# Editing a nanobody against 4a-hydroxytetrahydrobiopterin dehydratase

The target was 4a-hydroxytetrahydrobiopterin dehydratase from Parachlamydia acanthamoebae.

Target sequence: MDSQKGIKDLAQNDLSERAVVFQPLSKDQINHLILELGPNWSIDTTFTHIEKQLSFSNYMEGVDLVNWLARQAEEHNHHPDIYLGYKKMTLLLTTHNISALSLADFILAAKIEKYLSEHFN

Starting nanobody, numbered sequentially along the chain: QVQLQESGGGLVQAGGSLRLSCAASGSTSSIQITGWYRQAPGKLRELVAAILNDGYISYADSVKGRFTISRDNAKNTVYLQMNSLKAEDTAVYYCNAYAEGSTKTQNYWGQGTQVTVSS

A model of the two together, with the target as the first chain:
Amino acid sequence: MDSQKGIKDLAQNDLSERAVVFQPLSKDQINHLILELGPNWSIDTTFTHIEKQLSFSNYMEGVDLVNWLARQAEEHNHHPDIYLGYKKMTLLLTTHNISALSLADFILAAKIEKYLSEHFN
Amino acid sequence: QVQLQESGGGLVQAGGSLRLSCAASGSTSSIQITGWYRQAPGKLRELVAAILNDGYISYADSVKGRFTISRDNAKNTVYLQMNSLKAEDTAVYYCNAYAEGSTKTQNYWGQGTQVTVSS
């Protein structure tokens, strides 16, 4: 009964917390975290990136998400790769300076999921 | 490629029990996580229970103590034993397999099975 709670609990974590948040994760840890994050995220075969594909009902929804993500990234010094197309978006998360996934990537992904649930249904 | 087939849904009285089955076929060795999700009308699909290859099991808080997930590797089948059913358990239940693909993981879904709990 001590598994992490759902996506909302992950989203509450503070990205400004230090070393443990930015350490490389093992494959087992990544699989546990992806379960909490949900089935709409994928992991690359080298277990260094997670990715989400999005579609929007209008173009400005994508632009609004880019702006919100940019503010999160600058505030917490943790930057996703954002690929905005016409009413579509690909998000790619990794911890660039260690070329691996860390808990910071999953915390940001959880915050993205919270944003999406609050704004786009 | 992975194919999933659910069975075991139906109508049951509150307090009753059902057992759902999810039989996997195809490239089953690539599966890393098998789970059950549910979606009630007007609600988002939510995780109910999952089992990972390392044996780790996770349950949603709303079903802990009432539902049990288990796996029969010889049959490539995952089960969800649902006891003490409540009206709020009414939903379409979907099996999900999270499997390793050639470049990235992929999610496979069954067609869903209806569970209806009447009072």

All structures and outcomes here were computed by structure prediction, and none was measured in a lab.

## Design 1: L52->V and Y98->K

For the L52->V, Y98->K variant, predicted affinity improved over the starting nanobody. In CDR2, L52 had packed against the target's helical N31 and H32, which the shorter valine only grazed. In CDR3, Y98 had rested on target I34 and I43 and hydrogen-bonded to the backbone of W41 and I43. Lysine kept I34 and bonded to the backbone of P39 and W41, plausibly because a flexible, positive side chain suits loop carbonyls. The binder's Y56 also gained packing on target L35.

Neither edit could be credited alone. Both were carried into the reference, the best design so far.

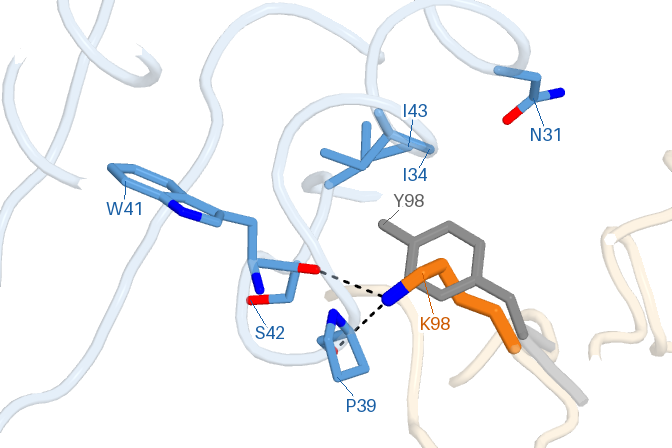
Y98->K near target I34, P39, W41 and I43, with the old side chain gray, the new one orange and target residues blue. Here and below, any dashes link polar atoms that lie close in one sampled model; a bond that most other predictions lack is treated as absent in the text.

## Design 2: K98->R and E100->A

In simulations of the complex, the K98->R, E100->A variant was predicted to bind more favorably than the reference. Arginine still lay against target I34, but its backbone partners were G38 and W41 instead of P39 and W41. Binder residue 100, also in CDR3, made no lasting contact before or after. Elsewhere, binder I33 gained packing on target N31 and binder N107 on target P39, while Y56 and T103 of the binder each lost a hydrogen bond.

Arginine's broad hydrogen-bonding group or the removal of a negative charge might have helped. This design became the reference.

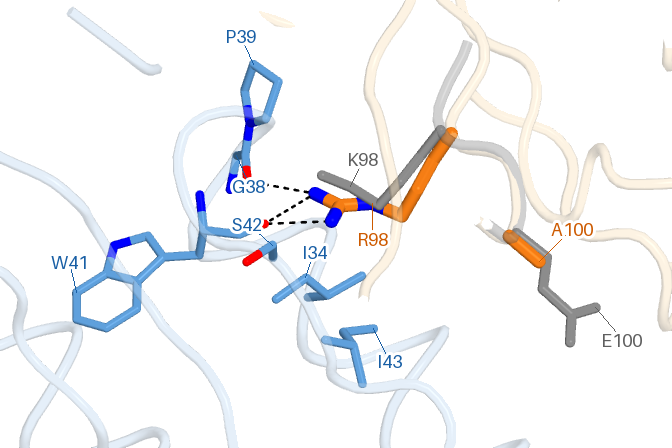
K98->R and E100->A, with target I34, G38, P39 and W41.

## Design 3: T28->V and R98->K

After T28->V and R98->K, the binder showed about the same predicted affinity as the reference, which was retained. Binder position 28, in CDR1, stayed clear of the target. Lysine gave up the packing on target I34 and bonded to the backbone of P39 and W41. Either basic residue seemed able to serve this loop, which cautioned against crediting arginine for the previous gain.

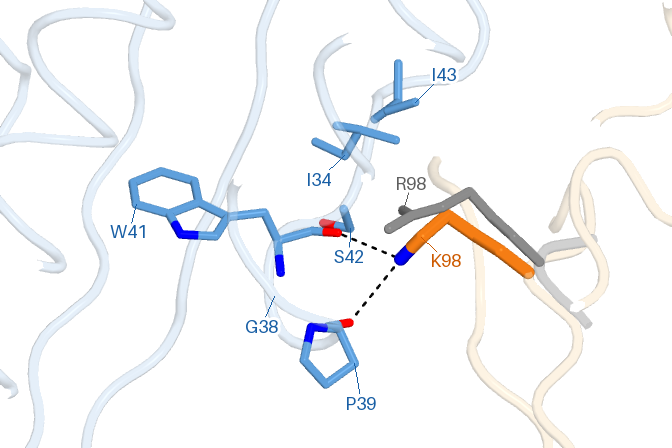
R98->K beside target I34, G38, P39 and W41.

## Design 4: D54->Y and S102->N

For the D54->Y, S102->N variant, predicted affinity declined steeply. The model could not place the binder reliably, leaving only the old contacts to interpret. In CDR2, D54 had hydrogen-bonded to target H32 despite lying against the like-charged D28. In CDR3, S102 had merely brushed target T45. Losing a compact hydrogen-bond acceptor at 54 seemed the likelier cause, though the edits were not separated.

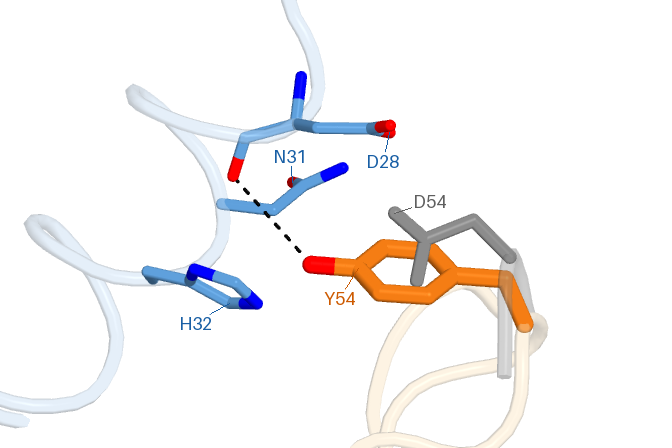
D54->Y near target D28, N31 and H32.

## Design 5: I57->T and R98->K

In simulations, the I57->T, R98->K variant was predicted to bind about as favorably as the reference, and it was not adopted. Neither side chain at CDR2 position 57 engaged the target. Lysine again traded arginine's contacts with target I34 and G38 for a bond to the P39 backbone, keeping the one to W41. Binder Q32 also gained a hydrogen bond to target N31. The result supported lysine as a workable substitute at 98.

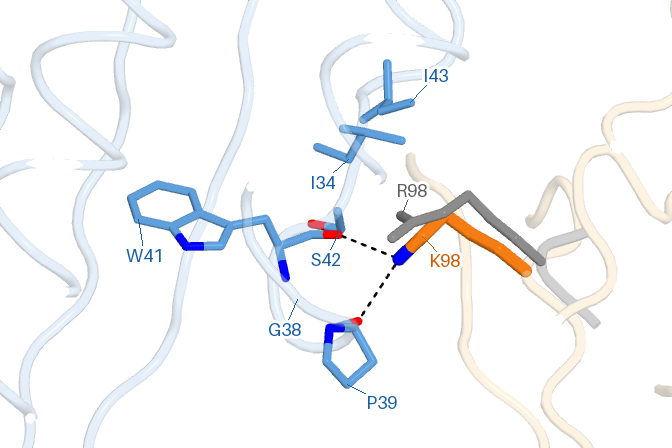
R98->K with target I34, G38, P39 and W41.

## Design 6: S58->W and T103->E

After S58->W and T103->E, predicted affinity was level with the reference, which stayed in place. In CDR2, tryptophan turned serine's faint contact with target L35 into full packing, with no evident net benefit. CDR3 residue 103 kept its hydrogen bond to target T45. That bond joined two backbones, which probably explained why a different side chain was tolerated.

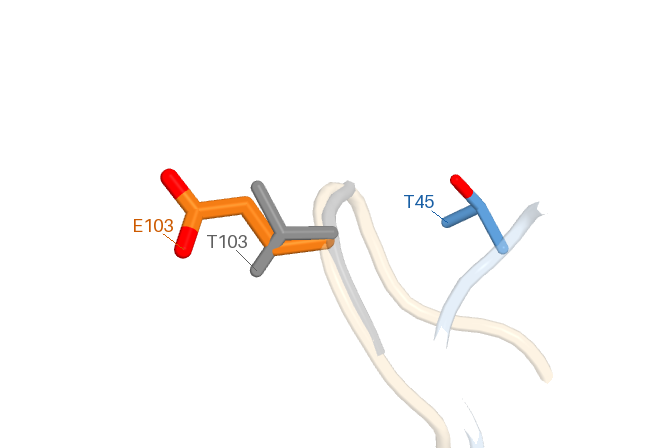
T103->E next to target T45.

## Design 7: Y56->F and N107->I

For the Y56->F, N107->I variant, predicted affinity declined. In CDR2, phenylalanine packed on target H32 and L35 as tyrosine had. In CDR3, N107 had both packed on target P39 and hydrogen-bonded to its backbone, whereas isoleucine only skimmed P39 and W41. Binder K104 also lost its packing on target S42. The missing amide at 107 offered the simpler explanation, although the tyrosine hydroxyl had gone too.

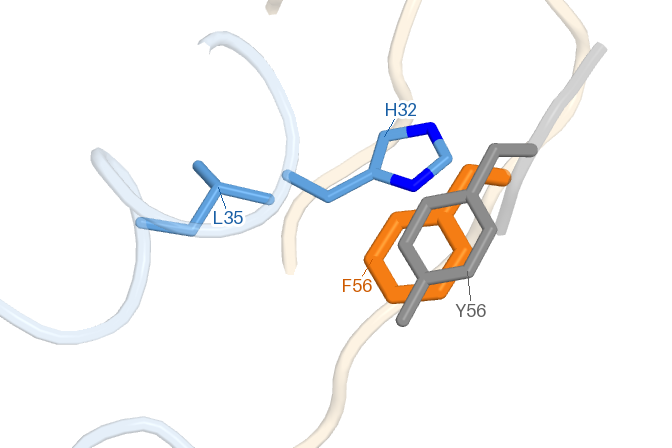
Y56->F against target H32 and L35.

## Design 8: Y56->W and S102->P

In the modelled complex, the Y56->W, S102->P variant was expected to bind about as well as the reference, and did not replace it. Tryptophan preserved tyrosine's packing on target H32 and L35, and proline, like serine, hardly met target T45. A broad aromatic face apparently suited this histidine and leucine patch even without a hydroxyl. The tolerance at 102 also strengthened the suspicion that design 4 had suffered from losing D54.

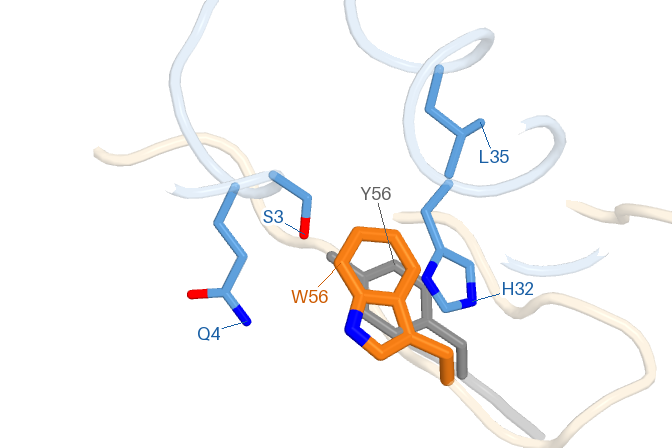
Y56->W against target H32 and L35.

## Design 9: I33->F and Y56->D

After I33->F and Y56->D, the binder showed a large loss in predicted affinity, and no dependable complex emerged. I33, in CDR1, had packed on target N31 and L35, while Y56 had covered target H32 and L35. Phenylalanine might have crowded the helix, and aspartate put a charge where a ring had met a leucine. Either could have accounted for the loss.

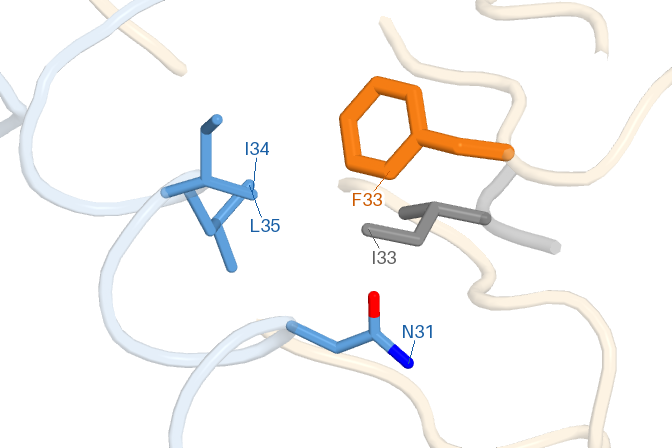
I33->F near target N31, I34 and L35.

## Design 10: D54->H and Y56->N

For the D54->H, Y56->N variant, predicted affinity fell sharply, and the binder's placement was uncertain. The edits replaced both the carboxylate that had bonded to target H32 and the ring that had packed on H32 and L35. Histidine can form hydrogen bonds but has a different reach, and asparagine offers little nonpolar surface, so CDR2 plausibly lost its hold on the helix.

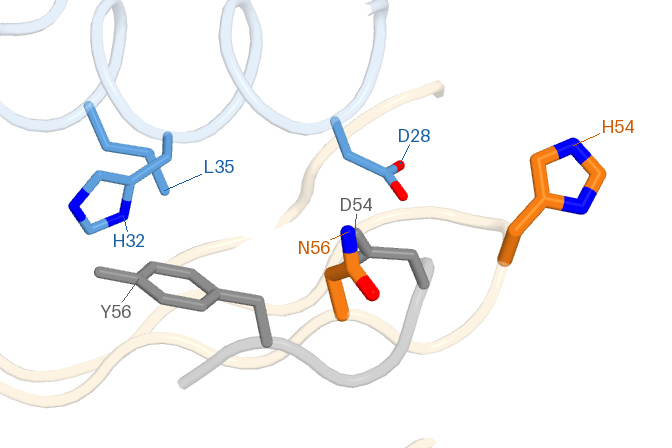
D54->H and Y56->N near target D28, H32 and L35.

## Design 11: D54->Q and Y56->D

In simulations, the D54->Q, Y56->D variant was predicted to bind far less favorably than the reference. Glutamine made only glancing contact with target D28 and lacked aspartate's bond to H32. Aspartate at 56 made no sustained contact, so the packing on target H32 and L35 disappeared. Any relief of repulsion between binder D54 and target D28 was apparently outweighed by these losses.

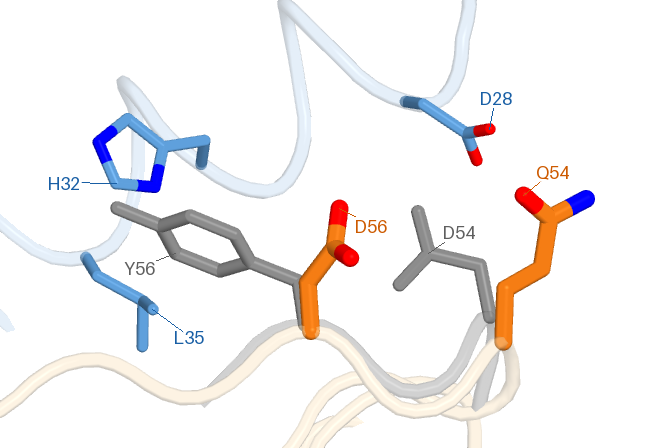
D54->Q and Y56->D with target D28, H32 and L35.

## Design 12: A50->R and R98->K

After A50->R and R98->K, predicted affinity dropped far below the reference, with no trustworthy binding arrangement. A50, in CDR2, had packed its methyl group on target L35, and R98 had engaged target I34, G38 and W41. Since lysine at 98 had been tolerated in designs 3 and 5, suspicion fell on A50->R. A long, charged side chain probably could not fit the small nonpolar space against L35.

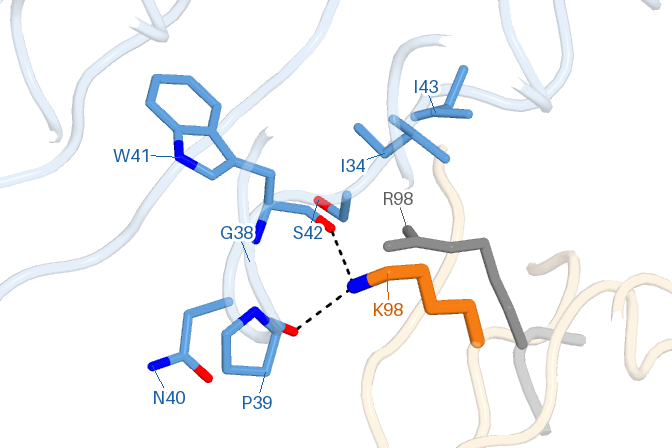
R98->K beside target I34, G38, P39 and W41.

## Design 13: D54->F and Y56->D

For the D54->F, Y56->D variant, predicted affinity declined greatly, and the model found no convincing complex. The pair effectively swapped the places of an acid and an aromatic ring in CDR2. Phenylalanine could not reproduce D54's hydrogen bond to target H32, nor aspartate Y56's packing on H32 and L35. The position of each group seemed to matter more than the loop's composition.

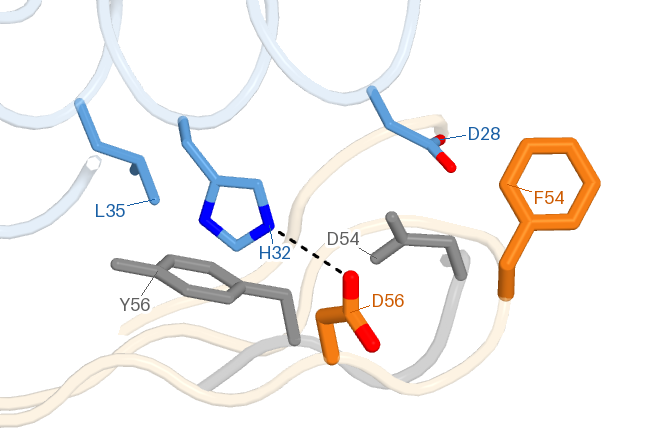
D54->F and Y56->D near target D28, H32 and L35.

## Design 14: Y56->I and S58->F

The Y56->I, S58->F variant was computed to bind much less favorably than the reference and had no well-defined orientation. Y56 had lain across target H32 and L35, with S58 at the edge of L35. Design 6 had accommodated a larger ring at 58, making isoleucine the likelier culprit. Hydrophobicity alone seemed insufficient at 56, perhaps because a branched side chain lacks a ring's reach and flat face.

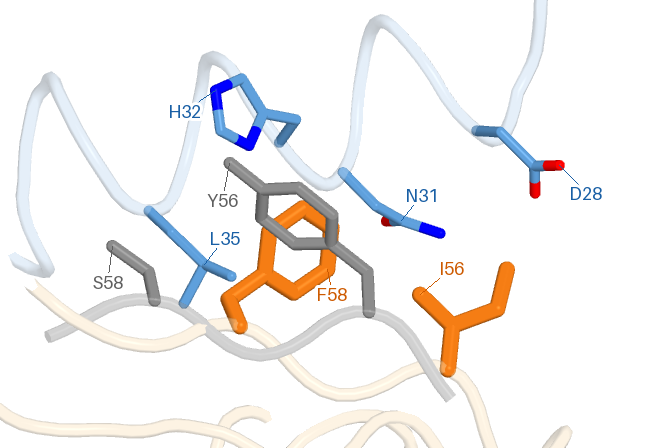
Y56->I and S58->F near target N31, H32 and L35.

## Design 15: V52->N and K104->V

After V52->N and K104->V, the binder suffered a large loss in predicted affinity and could not be docked with confidence. In CDR3, K104 had packed on target S42 and formed a salt bridge with E51, on a target strand. Valine could not supply that charge. Asparagine, meanwhile, introduced a polar group where V52 had lightly touched target N31, H32 and L35. The share of each edit remained unresolved.

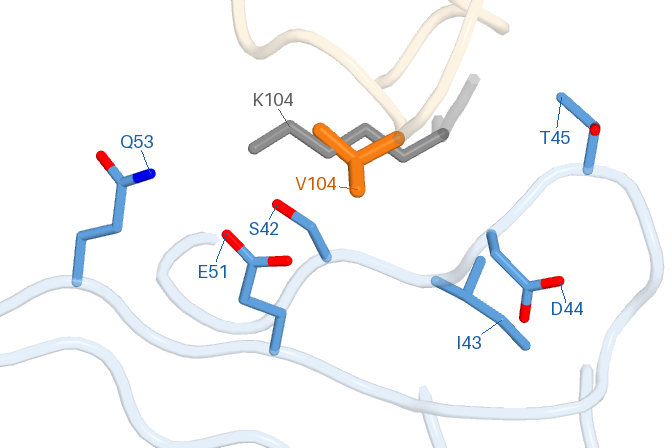
K104->V with target S42, E51 and Q53.

## Design 16: Y56->S and N107->M

For the Y56->S, N107->M variant, predicted affinity fell markedly. Serine scarcely reached target H32 and lost tyrosine's contact with L35. The neighboring binder residue D54 also lost its bond to H32, suggesting that the ring had helped hold it in position. Methionine kept asparagine's packing on target P39 but not the backbone hydrogen bond, so both CDR2 and CDR3 had fewer attachments.

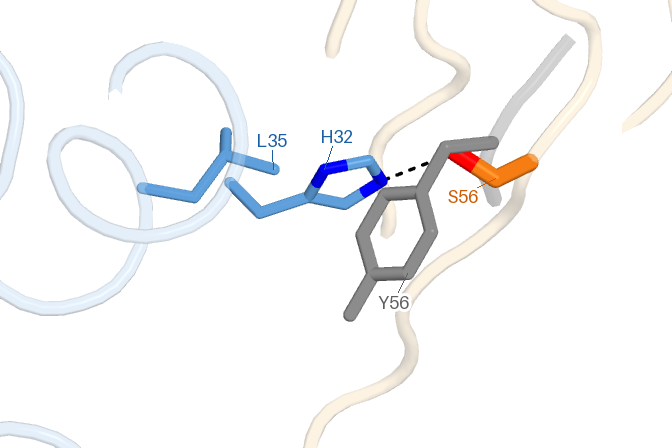
Y56->S near target H32 and L35.

## Design 17: T105->M and N107->F

In simulations, the T105->M, N107->F variant was predicted to bind far less favorably than the reference. At CDR3 position 105, methionine kept the packing and backbone pairing with target I43 but lost threonine's side-chain bond to that backbone. Phenylalanine spread over target P39, W41 and S42, without asparagine's bond to P39. Binder R98 also lost its bond to target W41, and binder K104 its packing on target S42. Extra nonpolar contact apparently could not replace the hydrogen bonds along this loop.

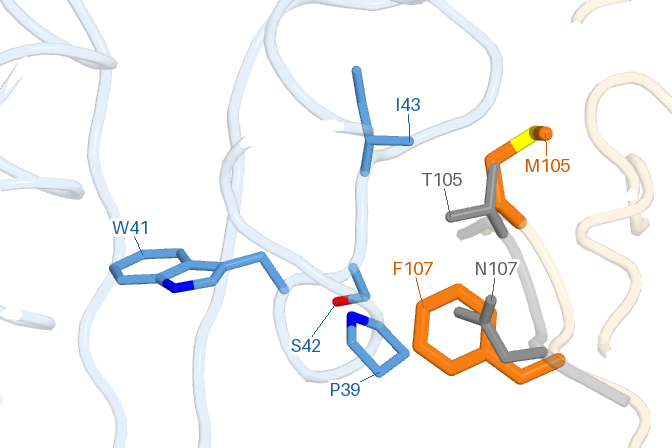
T105->M and N107->F along target P39, W41, S42 and I43.

## The final design

Design 2 was the best overall, differing from the start by L52->V, Y98->R and E100->A. It was predicted to bind far better than the starting nanobody, with moderate confidence in the modelled interface.

Final sequence: QVQLQESGGGLVQAGGSLRLSCAASGSTSSIQITGWYRQAPGKLRELVAAIVNDGYISYADSVKGRFTISRDNAKNTVYLQMNSLKAEDTAVYYCNARAAGSTKTQNYWGQGTQVTVSS

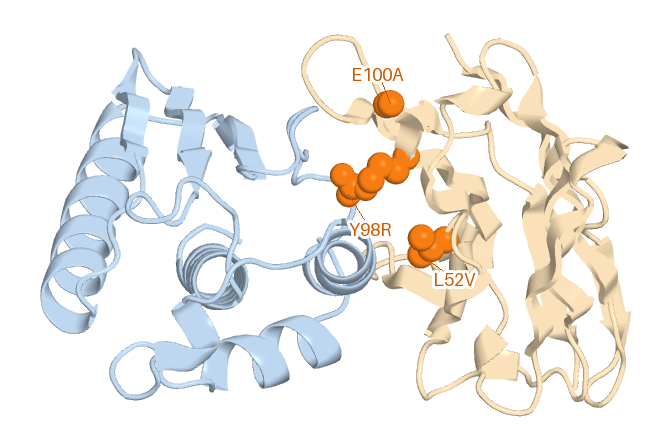
The whole final complex, with the target pale blue, the binder pale orange and side chains that differ from the start as orange spheres.

## What the predictions favored

Because edits came in pairs, these preferences were inferences. Against the target helix carrying N31, H32 and L35, the predictions favored an aromatic ring at binder position 56, with tyrosine or tryptophan best supported. They also favored keeping aspartate at 54 to bond with target H32, a small residue at 50, and the aliphatic I33 and V52.

Along the target loop from G38 to T45, they favored side chains that donate hydrogen bonds to the backbone: arginine or lysine at binder position 98, threonine at 105 and asparagine at 107. They also favored keeping binder K104 opposite target E51. Framework residues Y37 and W109 packed on target P39 but were never varied, while binder positions 28, 57, 58, 102 and 103 each tolerated a substitution.

The changes to avoid, by these predictions, were a nonaromatic residue at 56, replacement of D54, a bulky charged residue at 50, and nonpolar substitutes for the polar CDR3 side chains at 104, 105 and 107.